# Design review: a minibinder against a Roseivirga DUF4358 protein

The starting design was a helical minibinder of 87 residues, modelled against a DUF4358 domain-containing protein from Roseivirga. All structures and binding effects described here were computed, and none was measured.

Target sequence: MLKRLLFTSIAIVAISTTISAQSLTKTEKSAITKRVEAFIKGTIDKDYTGLLEFTYPKLFTMASKEMMLATFESMEDMGLNMMVDVMKIQQISALHESGNDQYALVKYSTEMRIGVSGQMAQPEAIASLEASFVNAYGKENVSYNEEKKQFEASGIKHMVLIKEEAYGPEWYIMEWNTDNPAIIQALLSPEVIQKASERIK

Starting design: QKTILEKLEEQLEIFESIFKFFKKASGGDSNKFFLIDLKEKIKKYKKLIKKLKDGDDDDDDDEELNKFLIDQAPLNLDLYQAVFGAP

Co-folded model of the target and the binder:
Amino acid sequence: MLKRLLFTSIAIVAISTTISAQSLTKTEKSAITKRVEAFIKGTIDKDYTGLLEFTYPKLFTMASKEMMLATFESMEDMGLNMMVDVMKIQQISALHESGNDQYALVKYSTEMRIGVSGQMAQPEAIASLEASFVNAYGKENVSYNEEKKQFEASGIKHMVLIKEEAYGPEWYIMEWNTDNPAIIQALLSPEVIQKASERIK
Amino acid sequence: QKTILEKLEEQLEIFESIFKFFKKASGGDSNKFFLIDLKEKIKKYKKLIKKLKDGDDDDDDDEELNKFLIDQAPLNLDLYQAVFGAP
């Protein structure tokens, strides 16, 4: 009799814990949505200074905001003009909690272009760049528009939304990029990386 | 408005900052392949920058510089996307 009651109590506690760990509150989803929409607007408008305010601050330990702005300018100066036309939120989900820190995953669709100019408009350069975009977006989702001198790509991408006590009360954004996992491994815990990898499949 | 030398020096500074961060973060060990590749990239940039500074004439080999820039462009784009979270 007593042993069966103890098992029933344990099961209830386990169910409650699982539900709490797997959901975001209405307030949390609203806060994430506002942060992501501002980041999207900055990306589409090429407001690089503005969008870096939403970027996960731990990233700036690798290179300052000033260096990151110079990198965006350097890409354009070398003949690569990135233009994002569409970024649409498709799903927001809880990913992980650790102590006072929270992580969420945002799935989004995107349509983007990369204009080539100068030395990058040469056939050899276009061929090399195409291989990179096909690797990133898949062959069926990348084309080169010869008339406009631009790559056109679309796809499904992910962001990790990060709220860590060390960086204050706000949600910050980090793009989920698997092409160079060493960068993700330096910035995110193994638990966050594993959960994101399992979910994004 | 920036010269090609100034652009290369800015890129080199970014790559050196990234290298320094990963070296410190890894204790010098956990990301050997990434650090090796980034170190080689830094070395190639330094060599080209020195060559451009020492060879201060108008008859620079534009074809050699052009080939270097073309060869580096997809690798630089991959690194920028990975570091800066570009879509």

The binder sat on a methionine-rich surface, mainly through its first and third helices. Along helix 1, Ile14, Ile18, Phe21 and Phe22 covered the region around the target's Met62 and Met67. Along helix 3, Ala73, Leu77, Tyr80 and Phe84 met nonpolar target residues including Met120, Phe133, Met75 and Phe72. Helix 2 contributed Phe34, and the binder's Lys2 and Lys67 formed salt bridges with the target's Glu73 and Glu124. Each variant was compared with its parent, the best design at that point.

## 1. Glu13→Tyr, Leu79→Phe and Phe84→Ala

Together, Glu13→Tyr, Leu79→Phe and Phe84→Ala left predicted binding about level. In helix 1, Tyr13 lay against the target's Met67 as the glutamate had. In helix 3, Phe79 only grazed the target's Asn180, while Ala84 kept contact with target Phe72 but no longer reached Met68. A large ring at position 84 thus seemed dispensable, at least in this combination. The starting design remained the parent.

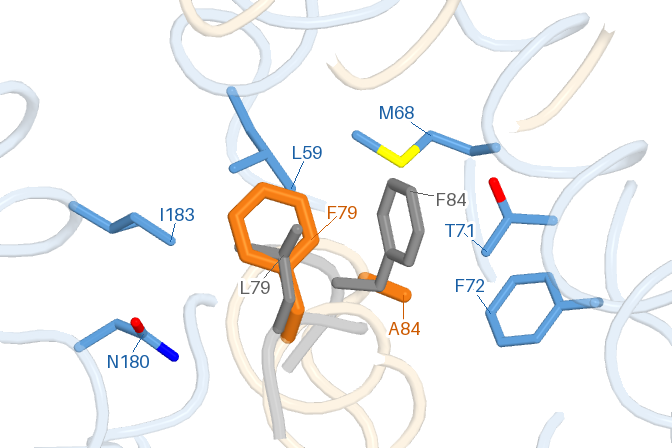
Phe84→Ala and Leu79→Phe, with old side chains in gray, new ones in orange and target residues, including Met68, Phe72 and Asn180, in blue. Dashes in these pictures mark polar contacts in a single prediction; the text counts only contacts that most of the models share.

## 2. Leu77→Trp and Val83→Phe

Pairing Leu77→Trp with Val83→Phe made no appreciable difference to predicted binding. Both enlarged side chains on helix 3. Trp77 kept leucine's contacts with the target's Ile114 and Phe133 and added Met75, Met82 and Met112. Phe83 settled against the target's Leu59, Met62, Met68 and Ile183, where valine had hardly reached the surface. The contacts did not explain why this extra packing brought no benefit, and neither change was kept.

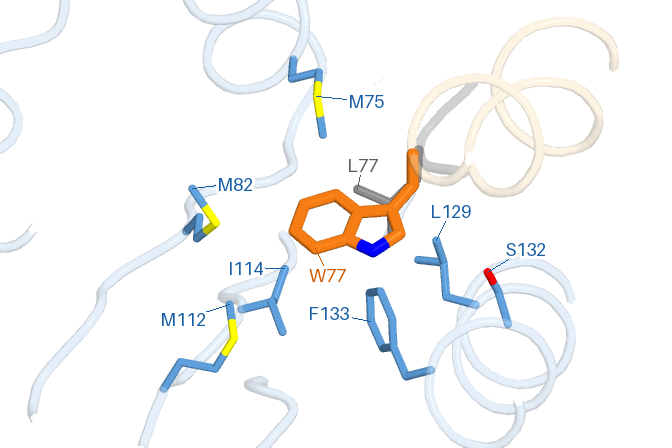
Leu77→Trp among the target's Met75, Met82, Met112, Ile114 and Phe133.

## 3. Lys7→Tyr, Phe22→Gln and Leu77→Met

The combination of Lys7→Tyr, Phe22→Gln and Leu77→Met gave a large predicted loss and was dropped. The variant could not be placed reliably on the target, so its contacts were unknown. In the parent, Phe22 had rested on the target's Met62, Ala182, Ile183 and Ala186. A polar amide would plausibly suit that patch poorly, but Lys7 and Leu77 had also been at the interface, and any of the changes could have contributed.

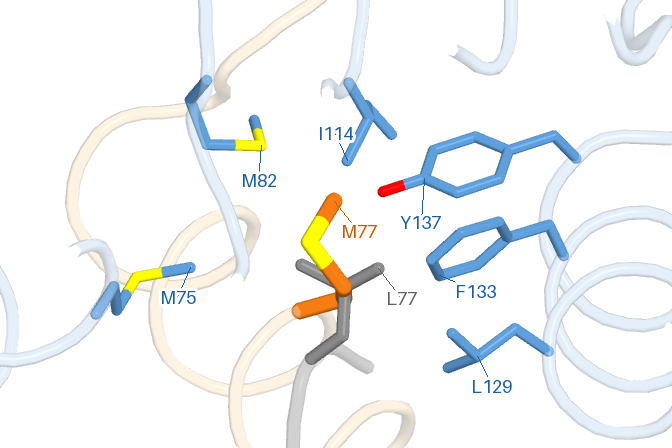
Leu77→Met with the target's Met75, Ile114, Leu129 and Phe133.

## 4. Leu77→Ser

On its own, Leu77→Ser was predicted to destabilize the complex. No dependable binding arrangement emerged for this variant. Leucine had reached from helix 3 to the target's Ile114 and Phe133, and a short, polar serine probably could not cover them. Given the earlier tolerance of tryptophan, the position appeared to need nonpolar bulk more than one exact shape. Leu77 stayed.

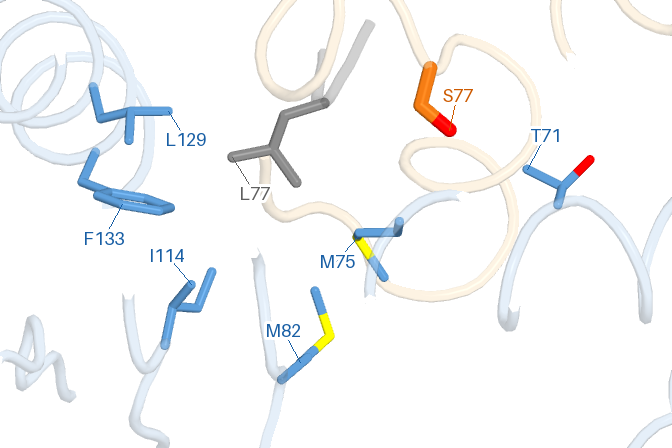
Leu77→Ser, overlaid on the parent's pose, near the target's Met75, Ile114 and Phe133.

## 5. Phe21→Tyr and Lys67→Glu

With Phe21→Tyr and Lys67→Glu, predicted binding was essentially unchanged. Tyr21 held on to the target's Thr61 and Met62 but gave up Ala186. Reversing the charge at binder position 67 removed the salt bridge to the target's Glu124, and the bridge from binder Lys2 to target Glu73 also disappeared. These ion pairs may have been worth little, as is common for those exposed to water, or the tyrosine may have offset their loss. The parent was retained.

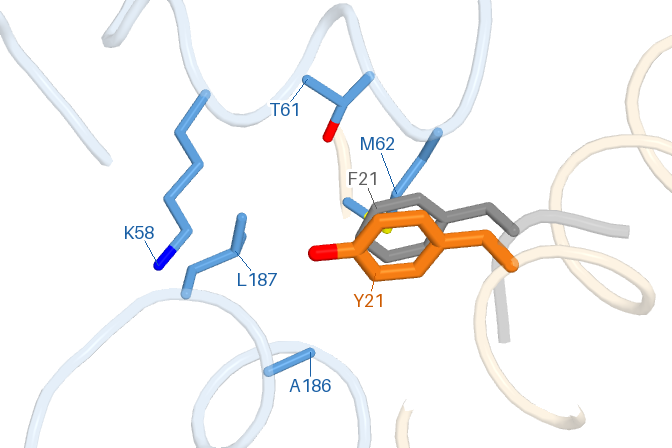
Phe21→Tyr beside the target's Thr61, Met62 and Ala186.

## 6. Lys7→Ile

The single change Lys7→Ile produced a predicted gain and was carried forward. Near the start of helix 1, isoleucine lay against the same target residues as lysine had, Asp77 and Met78. A compact hydrocarbon may have been a better partner for the methionine than a flexible, charged chain. The interface also shifted elsewhere: binder Ile14 traded the target's Thr71 for Ala63, and binder Gln11 lost its hydrogen bond to target Ser74. The contacts alone therefore did not settle the cause.

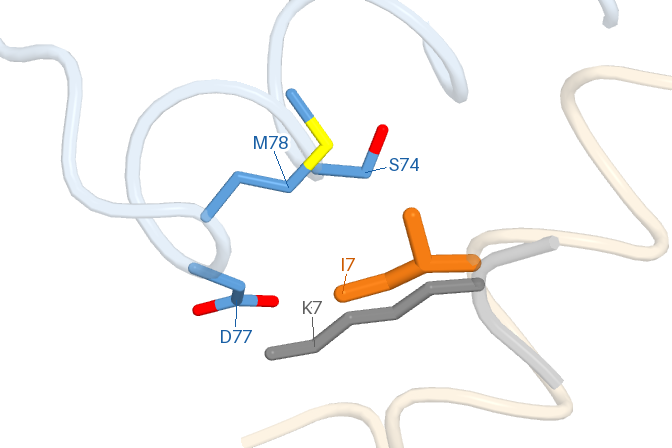
Lys7→Ile next to the target's Ser74, Asp77 and Met78.

## 7. Ala73→Val

Ala73→Val was predicted to stabilize the complex, and this variant became the parent. From the middle of helix 3, alanine had touched only the target's Met120, whereas valine also reached Leu80 and Leu129. Nearby, binder Ile70 gained contact with target Met120. Valine's added methyl groups probably filled spare room in a hydrophobic pocket, enough to outweigh its weaker tendency to form a helix.

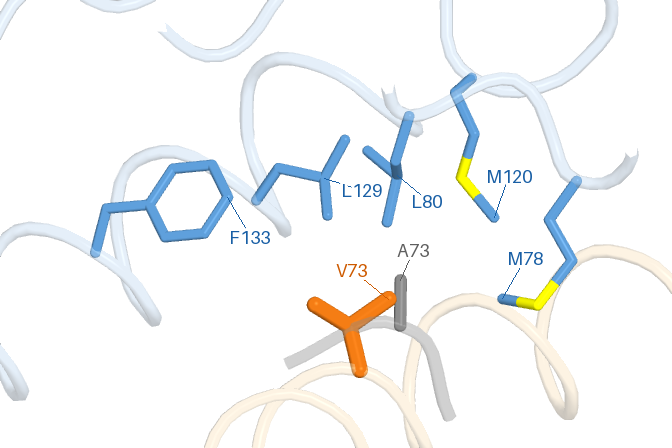
Ala73→Val among the target's Leu80, Met120 and Leu129.

## 8. Glu10→Leu, Phe21→Leu and Val73→Ile

Introducing Glu10→Leu, Phe21→Leu and Val73→Ile led to a large predicted loss. Leu10 met the target's Ala70 as glutamate had, but Leu21 retained only target Met62, losing Thr61 and Ala186. Ile73 kept the target's Leu80 and Leu129 without Met120, and the binder's Lys2 and Ile7 both parted from target Asp77. Removing the ring at position 21 or misfitting the pocket at 73 could each have mattered, but the effects could not be separated. None of the changes was kept.

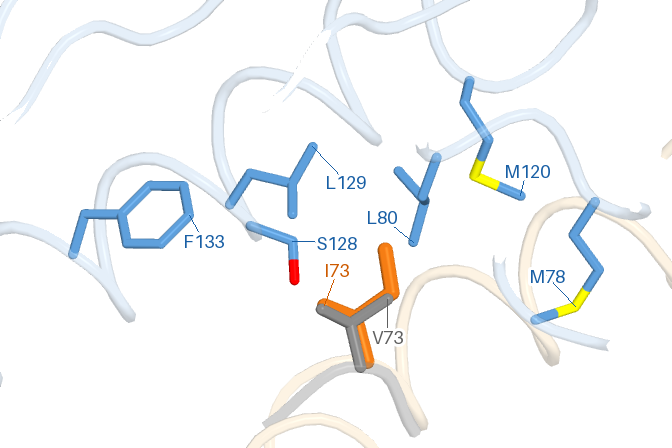
Val73→Ile with the target's Met78, Leu80, Met120 and Leu129.

## 9. Phe84→Glu

Phe84→Glu was predicted to destabilize the complex severely and was discarded. In the current parent, this helix 3 ring nestled among the target's Tyr48, Leu51 and Phe72, of which glutamate kept only Leu51. Since alanine had been tolerated here in variant 1, albeit with other changes, lost bulk seemed an incomplete explanation. The likelier cost was drawing a carboxylate out of water into nonpolar surroundings.

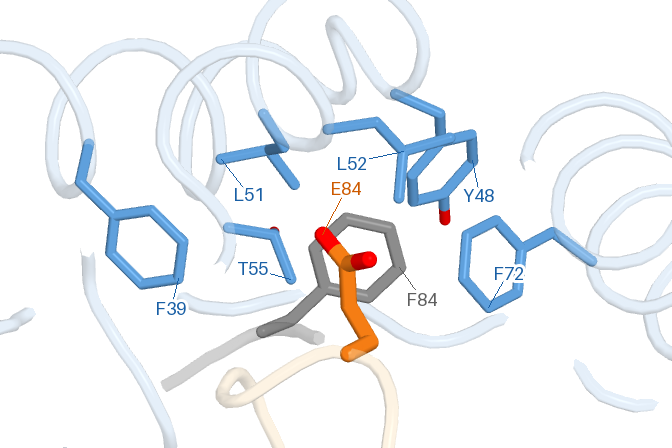
Phe84→Glu near the target's Tyr48, Leu51, Leu52 and Phe72.

## 10. Phe22→Trp and Pro87→Arg

Phe22→Trp and Pro87→Arg together brought a large predicted loss, leaving the parent in place. The modelled placement was too uncertain to assign new contacts. Phe22 had occupied the patch around the target's Met62 and Ala186, while Pro87, the binder's last residue, had lain on target Met82, Met112 and Ile114. Tryptophan may have been too bulky for the first site, or arginine too polar for the second.

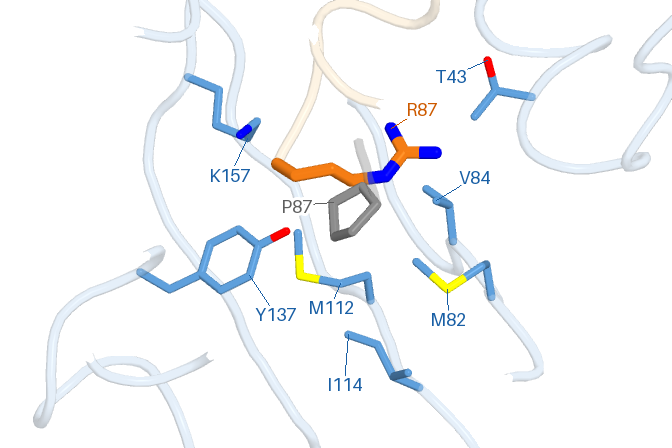
Pro87→Arg, overlaid on the parent's pose, by the target's Met82, Met112 and Ile114.

## 11. Phe34→Ser, Gln81→Tyr and Gly85→Lys

The variant carrying Phe34→Ser, Gln81→Tyr and Gly85→Lys showed a large predicted loss and was set aside. In helix 2, Ser34 lost the ring's contacts with the target's Asn180 and Ala182. Tyr81 replaced glutamine's hydrogen bonds to target Tyr137 and Asn177 with glancing contacts. In the binder's tail, Gly85 had made a backbone hydrogen bond to target Tyr108, whereas Lys85 lay against target Glu175 and brought its positive charge close to Lys157. Lost packing, lost hydrogen bonds and repulsion were all plausible causes.

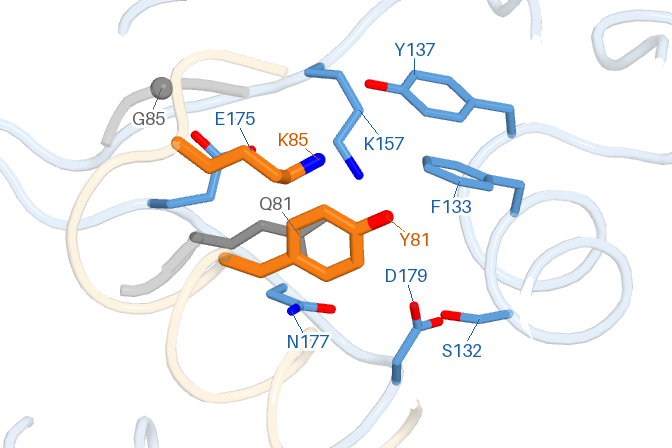
Gly85→Lys and Gln81→Tyr with the target's Tyr137, Lys157, Glu175 and Asn177.

## 12. Phe21→Tyr and Gln81→Arg

Combining Phe21→Tyr with Gln81→Arg yielded a predicted gain, and both changes passed into the parent. Late in helix 3, Arg81 exchanged the hydrogen bonds to the target's Tyr137 and Asn177 for a salt bridge with Asp179. Tyr21 again held target Thr61 and Met62 while losing Ala186. The new charge pair was the more likely source of the gain, since the tyrosine had appeared in the neutral variant 5, but neither change was tested alone.

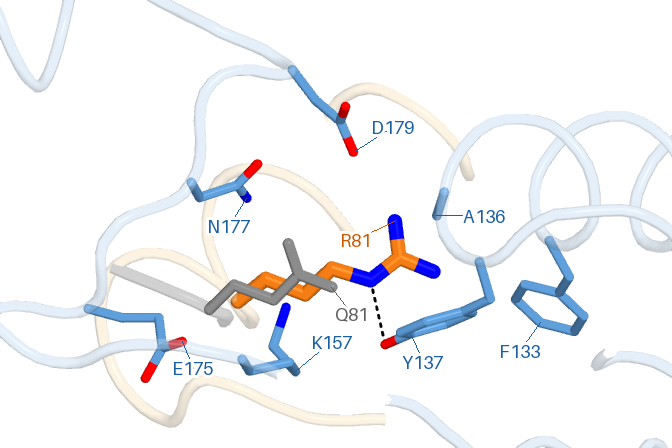
Gln81→Arg near the target's Tyr137, Asn177 and Asp179.

## 13. Arg81→Tyr

Arg81→Tyr resulted in a predicted loss, so the arginine stayed. The salt bridge to the target's Asp179 vanished, and the ring merely brushed target residues such as Phe133, Tyr137 and Asn177. The binder's Asn76 and Leu77 also lost contact with target Met75. Tyrosine had sat just as loosely in variant 11, suggesting that this site suited a long, positive side chain better than a rigid aromatic one.

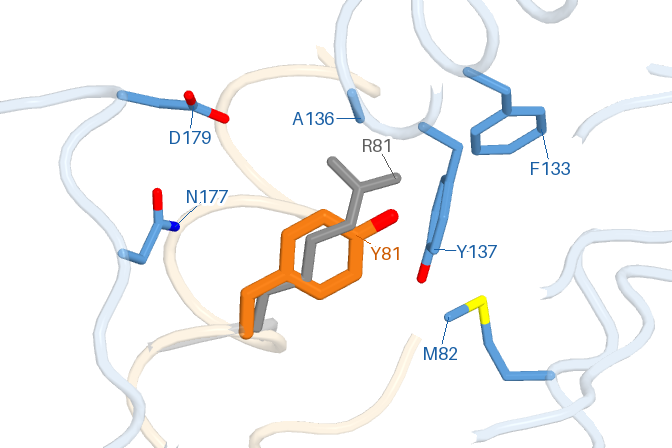
Arg81→Tyr beside the target's Phe133, Tyr137, Asn177 and Asp179.

## 14. Val73→Glu

Val73→Glu was predicted to destabilize the complex strongly. Glutamate touched the target's Leu80 but neither Met120 nor Leu129, and neighbouring helix 3 residues lost their contacts with target Met120 and Met75. As at position 84, the probable penalty was a charge placed in a hydrophobic pocket with nothing to pair with. Valine was retained.

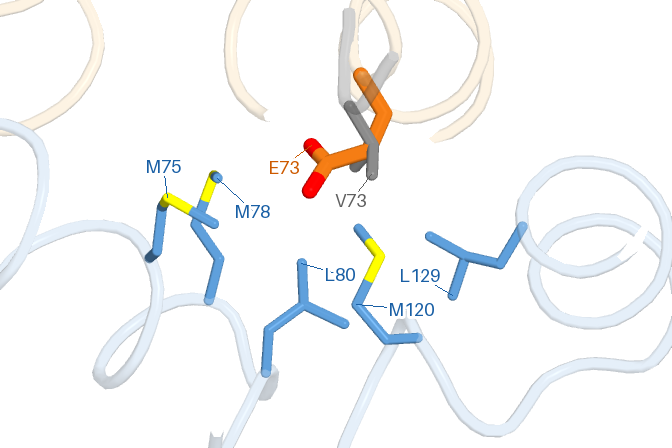
Val73→Glu among the target's Met75, Leu80, Met120 and Leu129.

## 15. Lys2→Arg, Glu10→Ala and Asn31→Pro

As a set, Lys2→Arg, Glu10→Ala and Asn31→Pro gave a predicted gain and were adopted. In the N-terminal loop, Lys2 had hydrogen-bonded to the target's Ala70 backbone and Ser74; arginine stayed against both and formed salt bridges with target Glu73 and Asp77. Ala10 gave up glutamate's hydrogen bond to target Ser74, which binder Gln11 now engaged, and bonded through its backbone to target Thr71. Pro31, in a loop, had no lasting contact with the target. A guanidinium group and one fewer carboxylate plausibly suited this acidic stretch, although no single change could be credited.

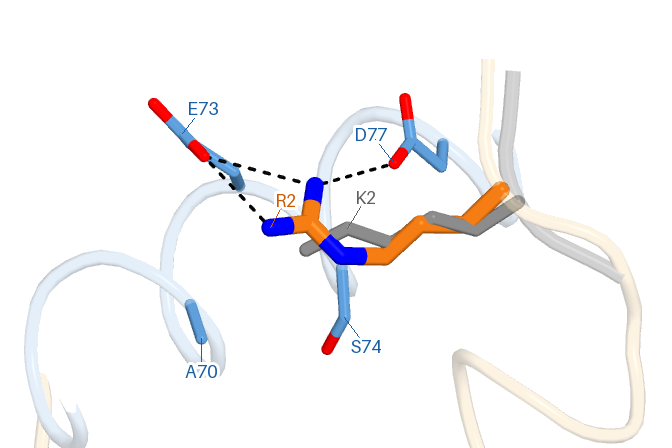
Lys2→Arg with the target's Ala70, Glu73, Ser74 and Asp77.

## 16. Ala82→Phe and Ala86→His

For Ala82→Phe with Ala86→His, the outcome was a predicted loss, and neither was kept. Phe82 pressed against the target's Met174, Asn177, Ile183 and Ile184, a surface alanine had only skimmed. In the tail, His86 contacted the target's Met82, Val84 and Lys157 in place of Met112. Meanwhile, binder Leu79 lost target Phe72, and binder Tyr80 lost both its packing and its hydrogen bond with target Tyr48. The added bulk may have levered the end of helix 3 away from more useful contacts.

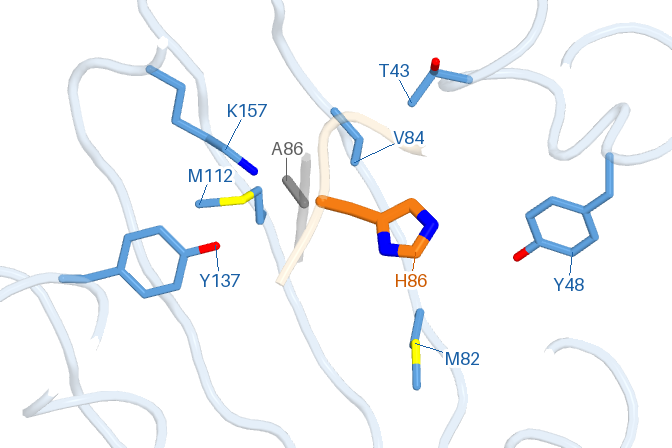
Ala86→His near the target's Met82, Val84, Met112 and Lys157.

## The resulting design

Variant 15 was the best overall, with a large predicted gain over the start and a confidently modelled interface. It carried Lys2→Arg, Lys7→Ile, Glu10→Ala, Phe21→Tyr, Asn31→Pro, Ala73→Val and Gln81→Arg.

Final sequence: QRTILEILEAQLEIFESIFKYFKKASGGDSPKFFLIDLKEKIKKYKKLIKKLKDGDDDDDDDEELNKFLIDQVPLNLDLYRAVFGAP

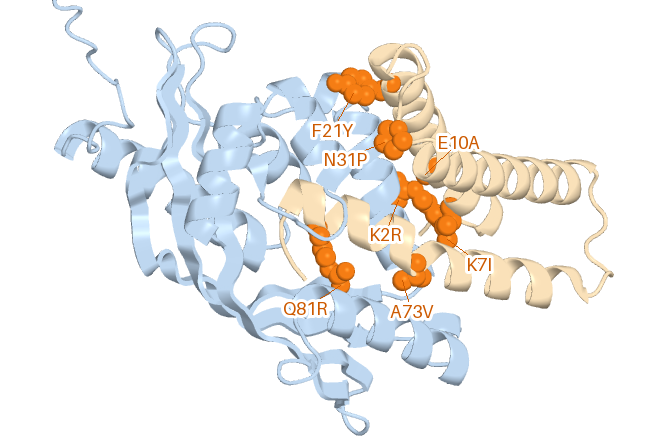
The whole final complex, with the target in pale blue, the binder in pale orange and side chains that differ from the start as orange spheres.

## What this target wants from a binder

The predictions favored a well-fitted nonpolar face on helices 1 and 3. The clearest evidence supported isoleucine at binder position 7 against target Met78, valine at 73 among target Leu80, Met120 and Leu129, a sizeable hydrophobic residue at 77 against target Ile114, and a nonpolar residue at 84 beside target Phe72. The binder's Ile14, Tyr21, Phe22, Tyr80 and Pro87 also carried the modelled interface, though none was tested alone.

Around that face, the predictions favored positive side chains opposite target acids: Arg81 by the target's Asp179 and, less certainly, Arg2 by its Glu73 and Asp77. They disfavored glutamate at binder positions 73 and 84, serine at 77 and tyrosine at 81. Extra bulk was no reliable route to a predicted gain, since enlarging 77 and 83 together was neutral and enlarging 82 and 86 together brought a loss.